User: What surface does this 82-residue minibinder cover on its target, a DUF4926 domain-containing protein from Cyanobacteriota?

Target: MTQVSLFQWVELKHDVPNTPVKAGYQGVVLDYLNPTKTQKEPGYILEVFQDGETLDVVSVPISWVKPLSQIWGSTESASKQTA

Starting binder: QSPAAAIAAAIISNQNVEELEKFVNEGDKFSFSDLAILYKALIIMLVASAKDKKKKRRLKKLKRELQPHVDRAMEEEKRRNQ

In silico complex, binder last:
Amino acid sequence: MTQVSLFQWVELKHDVPNTPVKAGYQGVVLDYLNPTKTQKEPGYILEVFQDGETLDVVSVPISWVKPLSQIWGSTESASKQTA
Amino acid sequence: QSPAAAIAAAIISNQNVEELEKFVNEGDKFSFSDLAILYKALIIMLVASAKDKKKKRRLKKLKRELQPHVDRAMEEEKRRNQ
Repeated sequence: MTQVSLFQWVELKHDVPNTPVKAGYQGVVLDYLNPTKTQKEPGYILEVFQDGETLDVVSVPISWVKPLSQIWGSTESASKQTA
Repeated sequence: QSPAAAIAAAIISNQNVEELEKFVNEGDKFSFSDLAILYKALIIMLVASAKDKKKKRRLKKLKRELQPHVDRAMEEEKRRNQ
């Protein structure tokens, strides 16, 4: 589950509490978070987008994201092609 | 620790847009991993500046200027990993 690369696109499986980020929103991975004493699951820092703009930056457990196949900035970034 | 990581931490802590701009202007000098660190710092500052419209606008401009450097470095990294 740690195969997600920096700037790889992911989709949220859950609403992120206290943020405008909802299940189904998409973002890119900015960093990996090691487990801590209070959070045993590793996590990601994500830049989350809405309508082609940065909506928020969030920290979520890795289980809360579904990896997408595309990498940000690649020639295969089809979902960003027409924005 | 990389110099970019130490610089990014200081930039975020001090909310120093001017220092960040300096490194964005020299974006072609940085490795992919250093650019990723700088980009993360930029996004953290951008979101933190939601109530300061002048700073937010400047950070959006810097994001747009940094993006080609990240794109280029990522394409080079992708090509090497094929």

Advisor: Binder helices 3 and 4 cover strands and adjoining loops, where the target's hydrophobic F7, L30 and W72 accompany its acidic D31, E47, E53 and D56. Every structure and effect here comes from comparing computed models, not from measurement.

User: Before I order A50R/Q67V/D71L, does it hurt binding? Loop residue A50 has no stable contact; on helix 4, Q67 rests against target W72, and D71 grazes target W72 and G73.

Advisor: No, it is predicted to help, and this becomes the parent sequence. R50 forms a salt bridge with target D56 and hydrogen-bonds to the target's L55 backbone. V67 and L71 sit against target W72, L71 also meets target G73, and binder K63 gains a hydrogen bond to target T54. Both charge pairing and a greasier setting for the tryptophan could contribute.

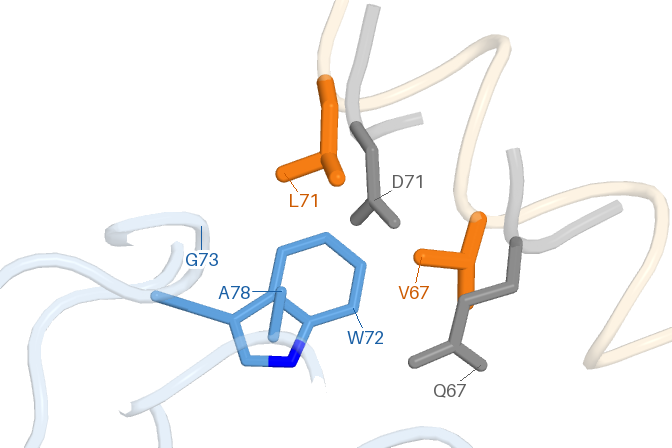
D71L and Q67V near target W72, G73 and A78, with old side chains gray, new ones orange and target residues blue. Dashes in these pictures mark polar contacts in a single prediction; the text follows the consensus of the predictions, so the two can differ.

User: How does Y39D/I44T affect the favourability of binding? On helix 3, Y39 touches target F7, L30, E47 and W72, hydrogen-bonding to that glutamate, while I44 skims target V57.

Advisor: Predicted favourability falls sharply, and the binder cannot be placed reliably. Trading a central aromatic ring for a negative charge beside target E47 is the likely problem, although I44T may contribute.

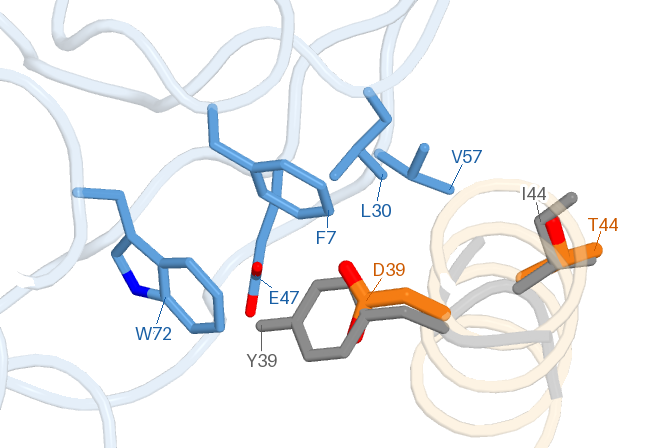
Y39D/I44T laid onto the parent's pose, with target F7, L30, E47, V57 and W72.

User: Does A36L reduce affinity? A36, on helix 3, lies against target F7.

Advisor: Yes, predicted affinity drops greatly. L36 still meets target F7, but binder K40, I43 and V47 lose their packing against target D31, L30 and V57 respectively. Binder I43 now reaches target V57, and binder L46 target T54. The larger side chain probably forces the helix to sit differently.

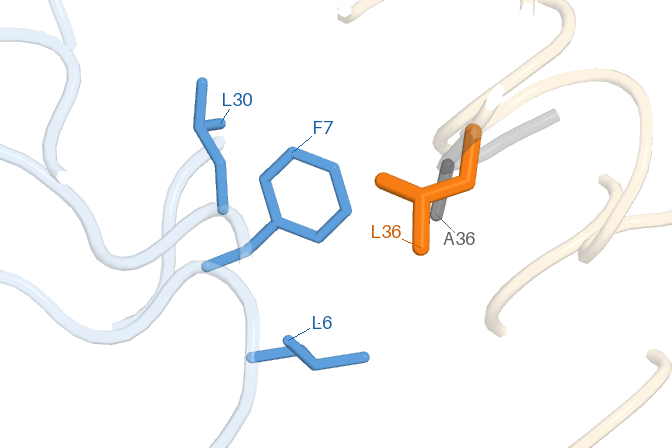
A36L beside target L6, F7 and L30.

User: Predict which way F32V/L71K shifts affinity. F32, on helix 3, covers target L6 and F7; L71 covers target W72 and G73.

Advisor: Downward, in the prediction. V32 has no lasting contact, and K71 keeps only target W72. Binder A36 picks up target L6, while binder K40 stops packing against target D31. Reduced hydrophobic coverage at either mutated site could explain it.

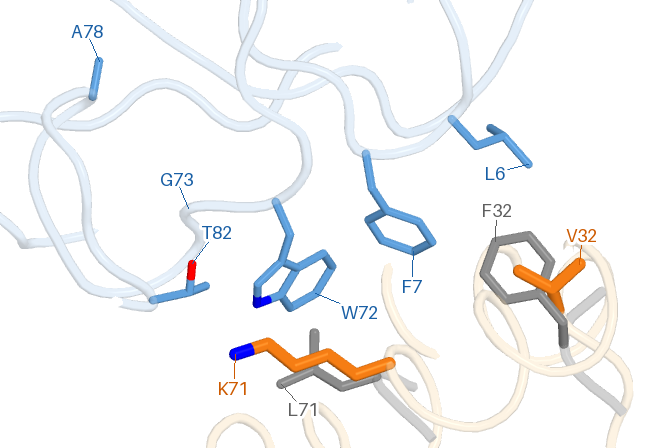
L71K and F32V with target L6, F7, W72 and G73.

User: How does F32Y/M74N compare with the parent sequence? F32 contacts target L6 and F7, and M74, on helix 4, contacts target I71.

Advisor: Its modelled affinity falls short. Y32 keeps both partners, and N74 meets target F7 instead. Both mutations add polarity around a hydrophobic patch, which may make burial costlier.

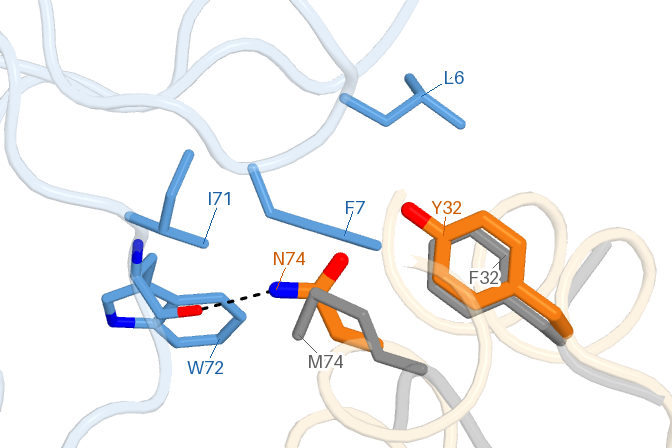
M74N and F32Y with target L6, F7, I71 and W72.

User: Before I order F32L/K60R/K63Q, does it hurt binding? F32 spans target L6 and F7. On helix 4, K60 pairs with target E53, while K63 pairs with target E47 and hydrogen-bonds to target T54.

Advisor: Yes, binding is expected to suffer. R60 preserves its salt bridge, but L32 keeps only target F7, and Q63 merely brushes target E47 and S74. Nearby packing shifts too, with binder I43 replacing V47 against target V57. Losing the lysine's bonds at 63 or the ring at 32 could be responsible.

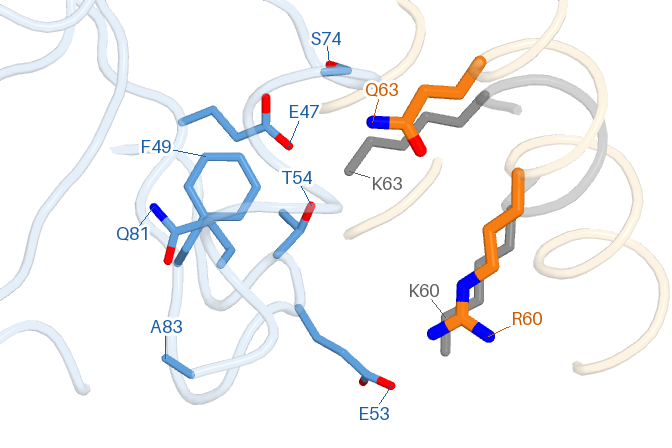
K63Q and K60R near target E47, E53, T54 and S74.

User: How does F32I/R50I affect the favourability of binding? F32 lies on target L6 and F7; R50 bonds with target L55 and D56.

Advisor: Computed favourability goes down. I32 retains only target F7, leaving target L6 to binder A36, and I50 has no consistent partner. This step cannot separate the two losses.

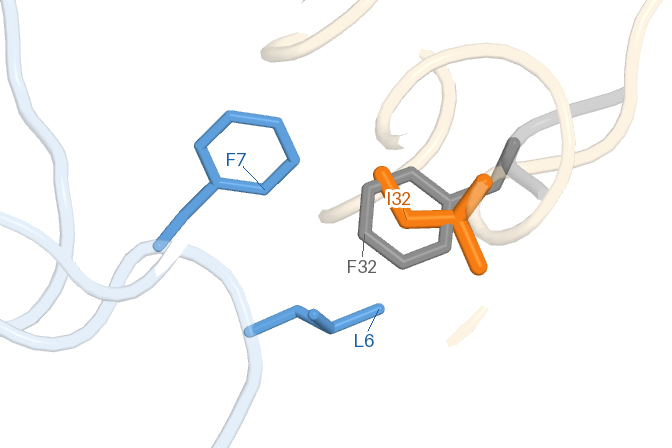
F32I beside target L6 and F7.

User: Does I43W/R64L reduce affinity? I43, on helix 3, nestles against target L30 and E47; R64, on helix 4, has no regular contact.

Advisor: Yes, the predicted loss is large, and no dependable arrangement of the complex emerges. Tryptophan is probably too bulky for this central position, though an effect of R64L cannot be excluded.

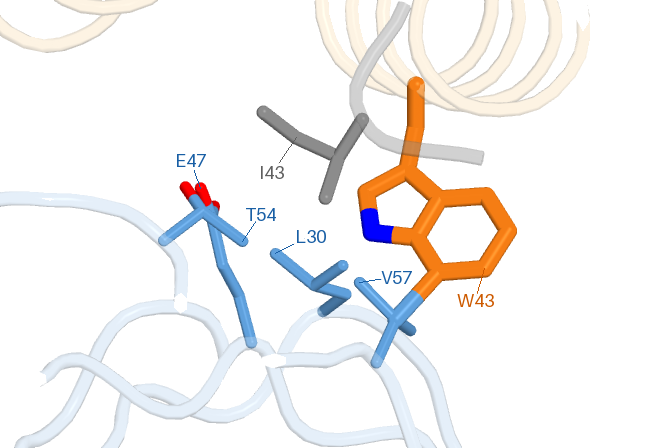
I43W with target L30, E47, T54 and V57.

User: Predict the direction for V70F/L71N. On helix 4, V70 touches target F7 and W72, and L71 touches target W72 and G73.

Advisor: Steeply downward for predicted affinity. F70 keeps the same partners, N71 only grazes its own, and binder I43 gains target V57. Crowding at 70, weaker hydrophobic packing at 71, or both may be at work.

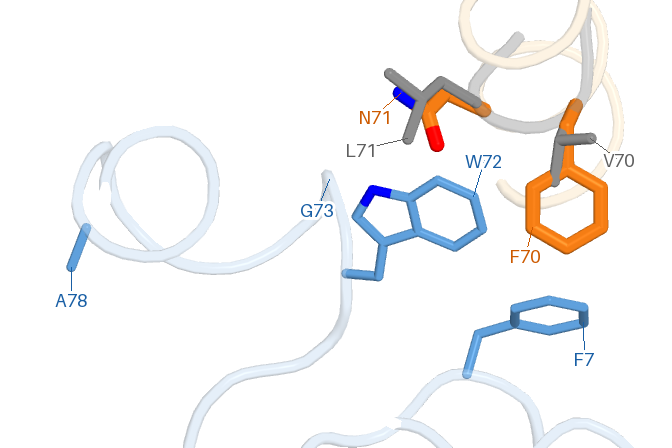
V70F and L71N near target F7, W72 and G73.

User: How does S13A/N16D compare with the parent sequence? Neither S13, in helix 1, nor loop residue N16 holds a target contact.

Advisor: It outperforms the parent in predicted affinity, and both mutations carry forward. Neither new residue engages the target, so contacts do not explain the gain. Alanine's preference for helices might help the fold.

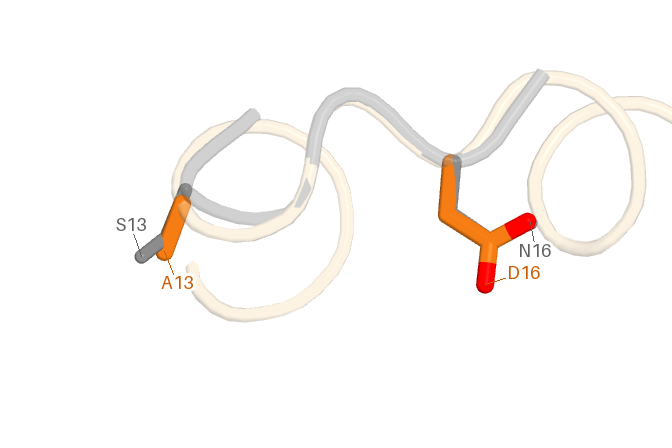
S13A and N16D, with no target residue close enough to draw.

User: Before I order L38F, does it hurt binding? L38 is on helix 3, without a persistent target contact.

Advisor: No, it is predicted to help and joins the parent sequence. F38 also stays off the target. It might support the binding helix through internal packing, but that is conjecture.

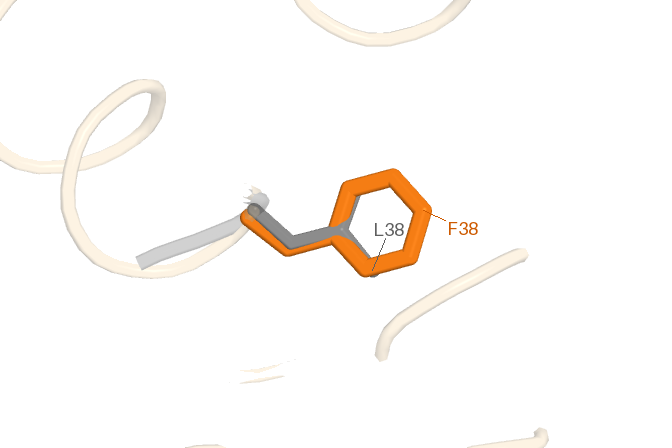
L38F, with no target residue near enough to show.

User: How does K63L affect the favourability of binding? K63 has a salt bridge to target E47 and a hydrogen bond to target T54.

Advisor: It goes down in the prediction. Leucine makes neither bond, and binder V47 loses target V57. This lone mutation suggests that the lysine's charged tip matters beside the target's acidic strand.

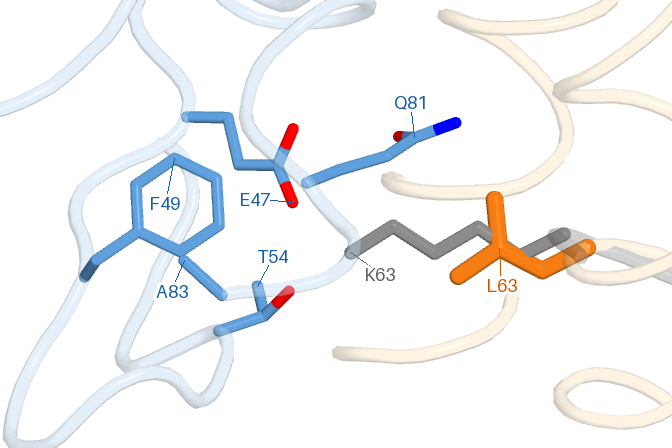
K63L near target E47, F49 and T54.

User: Does F32M/L46W/L71D reduce affinity? F32 covers target L6 and F7, L46 on helix 3 brushes target T54, and L71 covers target W72 and G73.

Advisor: Yes, modelled affinity is much lower. W46 settles against target T54 and D71 hydrogen-bonds to target W72, but M32 scarcely reaches target F7. The new contacts apparently fail to offset lost hydrophobic packing, and the tryptophan's bulk could carry its own cost.

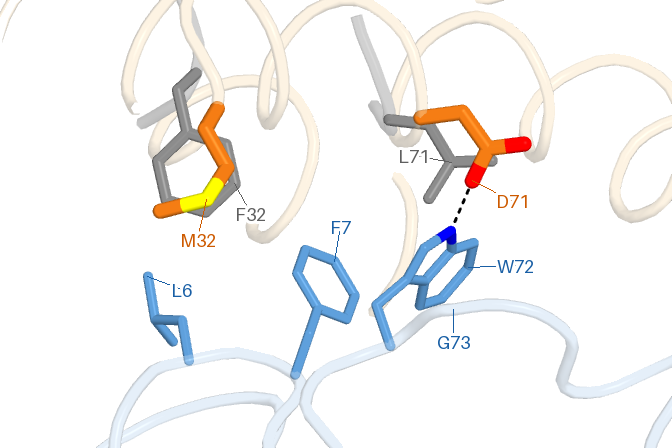
L71D and F32M with target L6, F7, W72 and G73.

User: Predict how F23L/K63I shifts affinity. F23, in helix 2, has no stable target contact; K63 bonds with target E47 and T54.

Advisor: Far downward, by prediction. Neither new residue engages the target, and binder V47 again loses target V57. The missing lysine bonds probably hurt, while F23L may additionally disturb the fold.

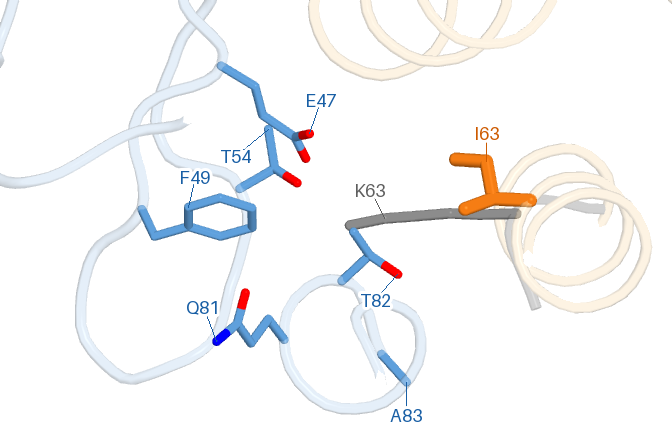
K63I near target E47, F49 and T54.

User: How does R50L compare with the parent sequence? In the current parent, R50 only skims target L55 and D56.

Advisor: It comes out ahead in predicted affinity and is kept. L50 lightly touches target T54 and L55, which explains little. With the earlier salt bridge already gone, there was perhaps little to lose. It also hints that F32I was the liability in F32I/R50I, although leucine and isoleucine need not behave alike.

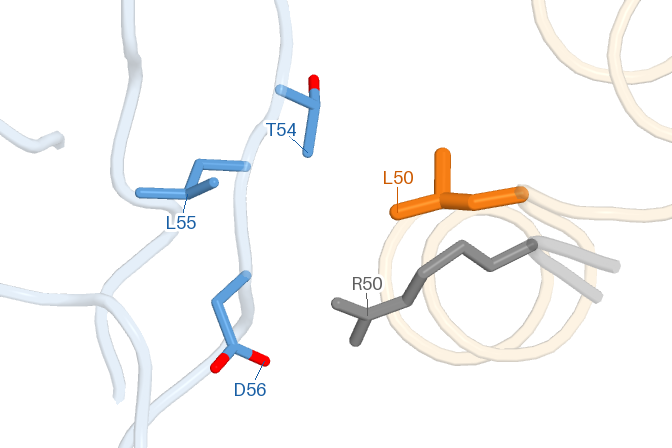
R50L beside target T54, L55 and D56.

User: Before I order V67R/V70M, does it hurt binding? Both valines lean on target W72, and V70 also meets target F7.

Advisor: Yes, predicted binding suffers. Both replacements keep those partners, but binder F32 loses target L6. Long, flexible side chains may fit this aromatic patch less well than compact valines.

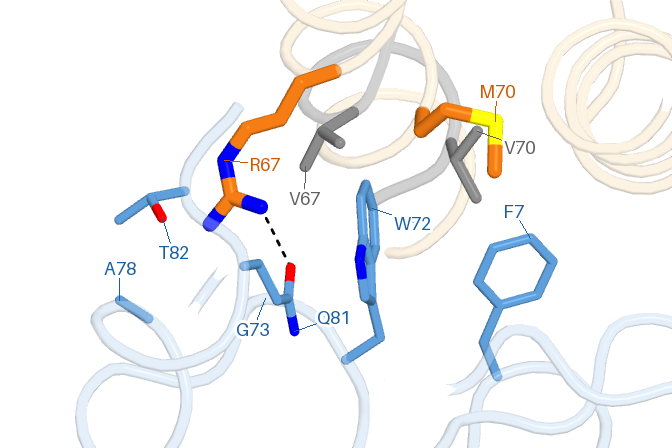
V67R and V70M near target F7, W72 and G73.

User: Which design is best overall, and what does this target want from a binder?

Advisor: The best carries S13A/N16D/L38F/A50L/Q67V/D71L. It is predicted to bind far better than the start, with a confidently modelled interface.

Final binder: QSPAAAIAAAIIANQDVEELEKFVNEGDKFSFSDLAIFYKALIIMLVASLKDKKKKRRLKKLKRELVPHVLRAMEEEKRRNQ

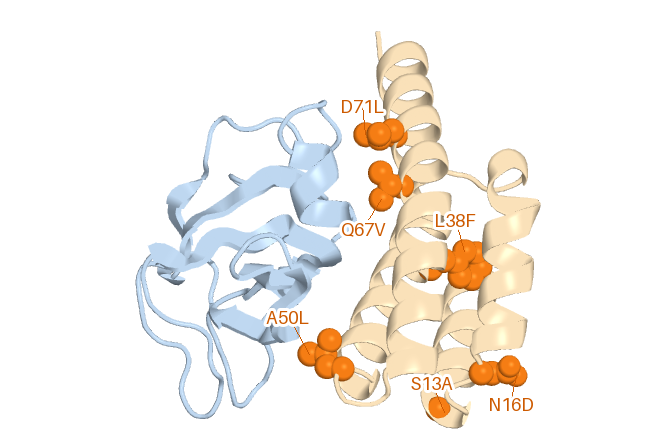
The final complex, with the target pale blue, the binder pale orange and side chains that differ from the start as orange spheres.

The predictions favour hydrophobic coverage of target L6, F7, L30 and W72. On the binder, that means aromatic F32 and Y39, small A36, and aliphatic I43, V67, V70 and L71, with M74 alongside. They also favour lysine at binder 63 facing target E47, while binder K40 and K60 retain salt bridges to target D31 and E53. L38F, leucine at 50 and the S13A/N16D pair help in the models with little or no target contact.

The predictions argue most directly against bulk at binder 36 and a hydrophobic replacement at 63. Combined mutations also caution against enlarging 43 or 70, replacing F32 or Y39, and making 71 polar.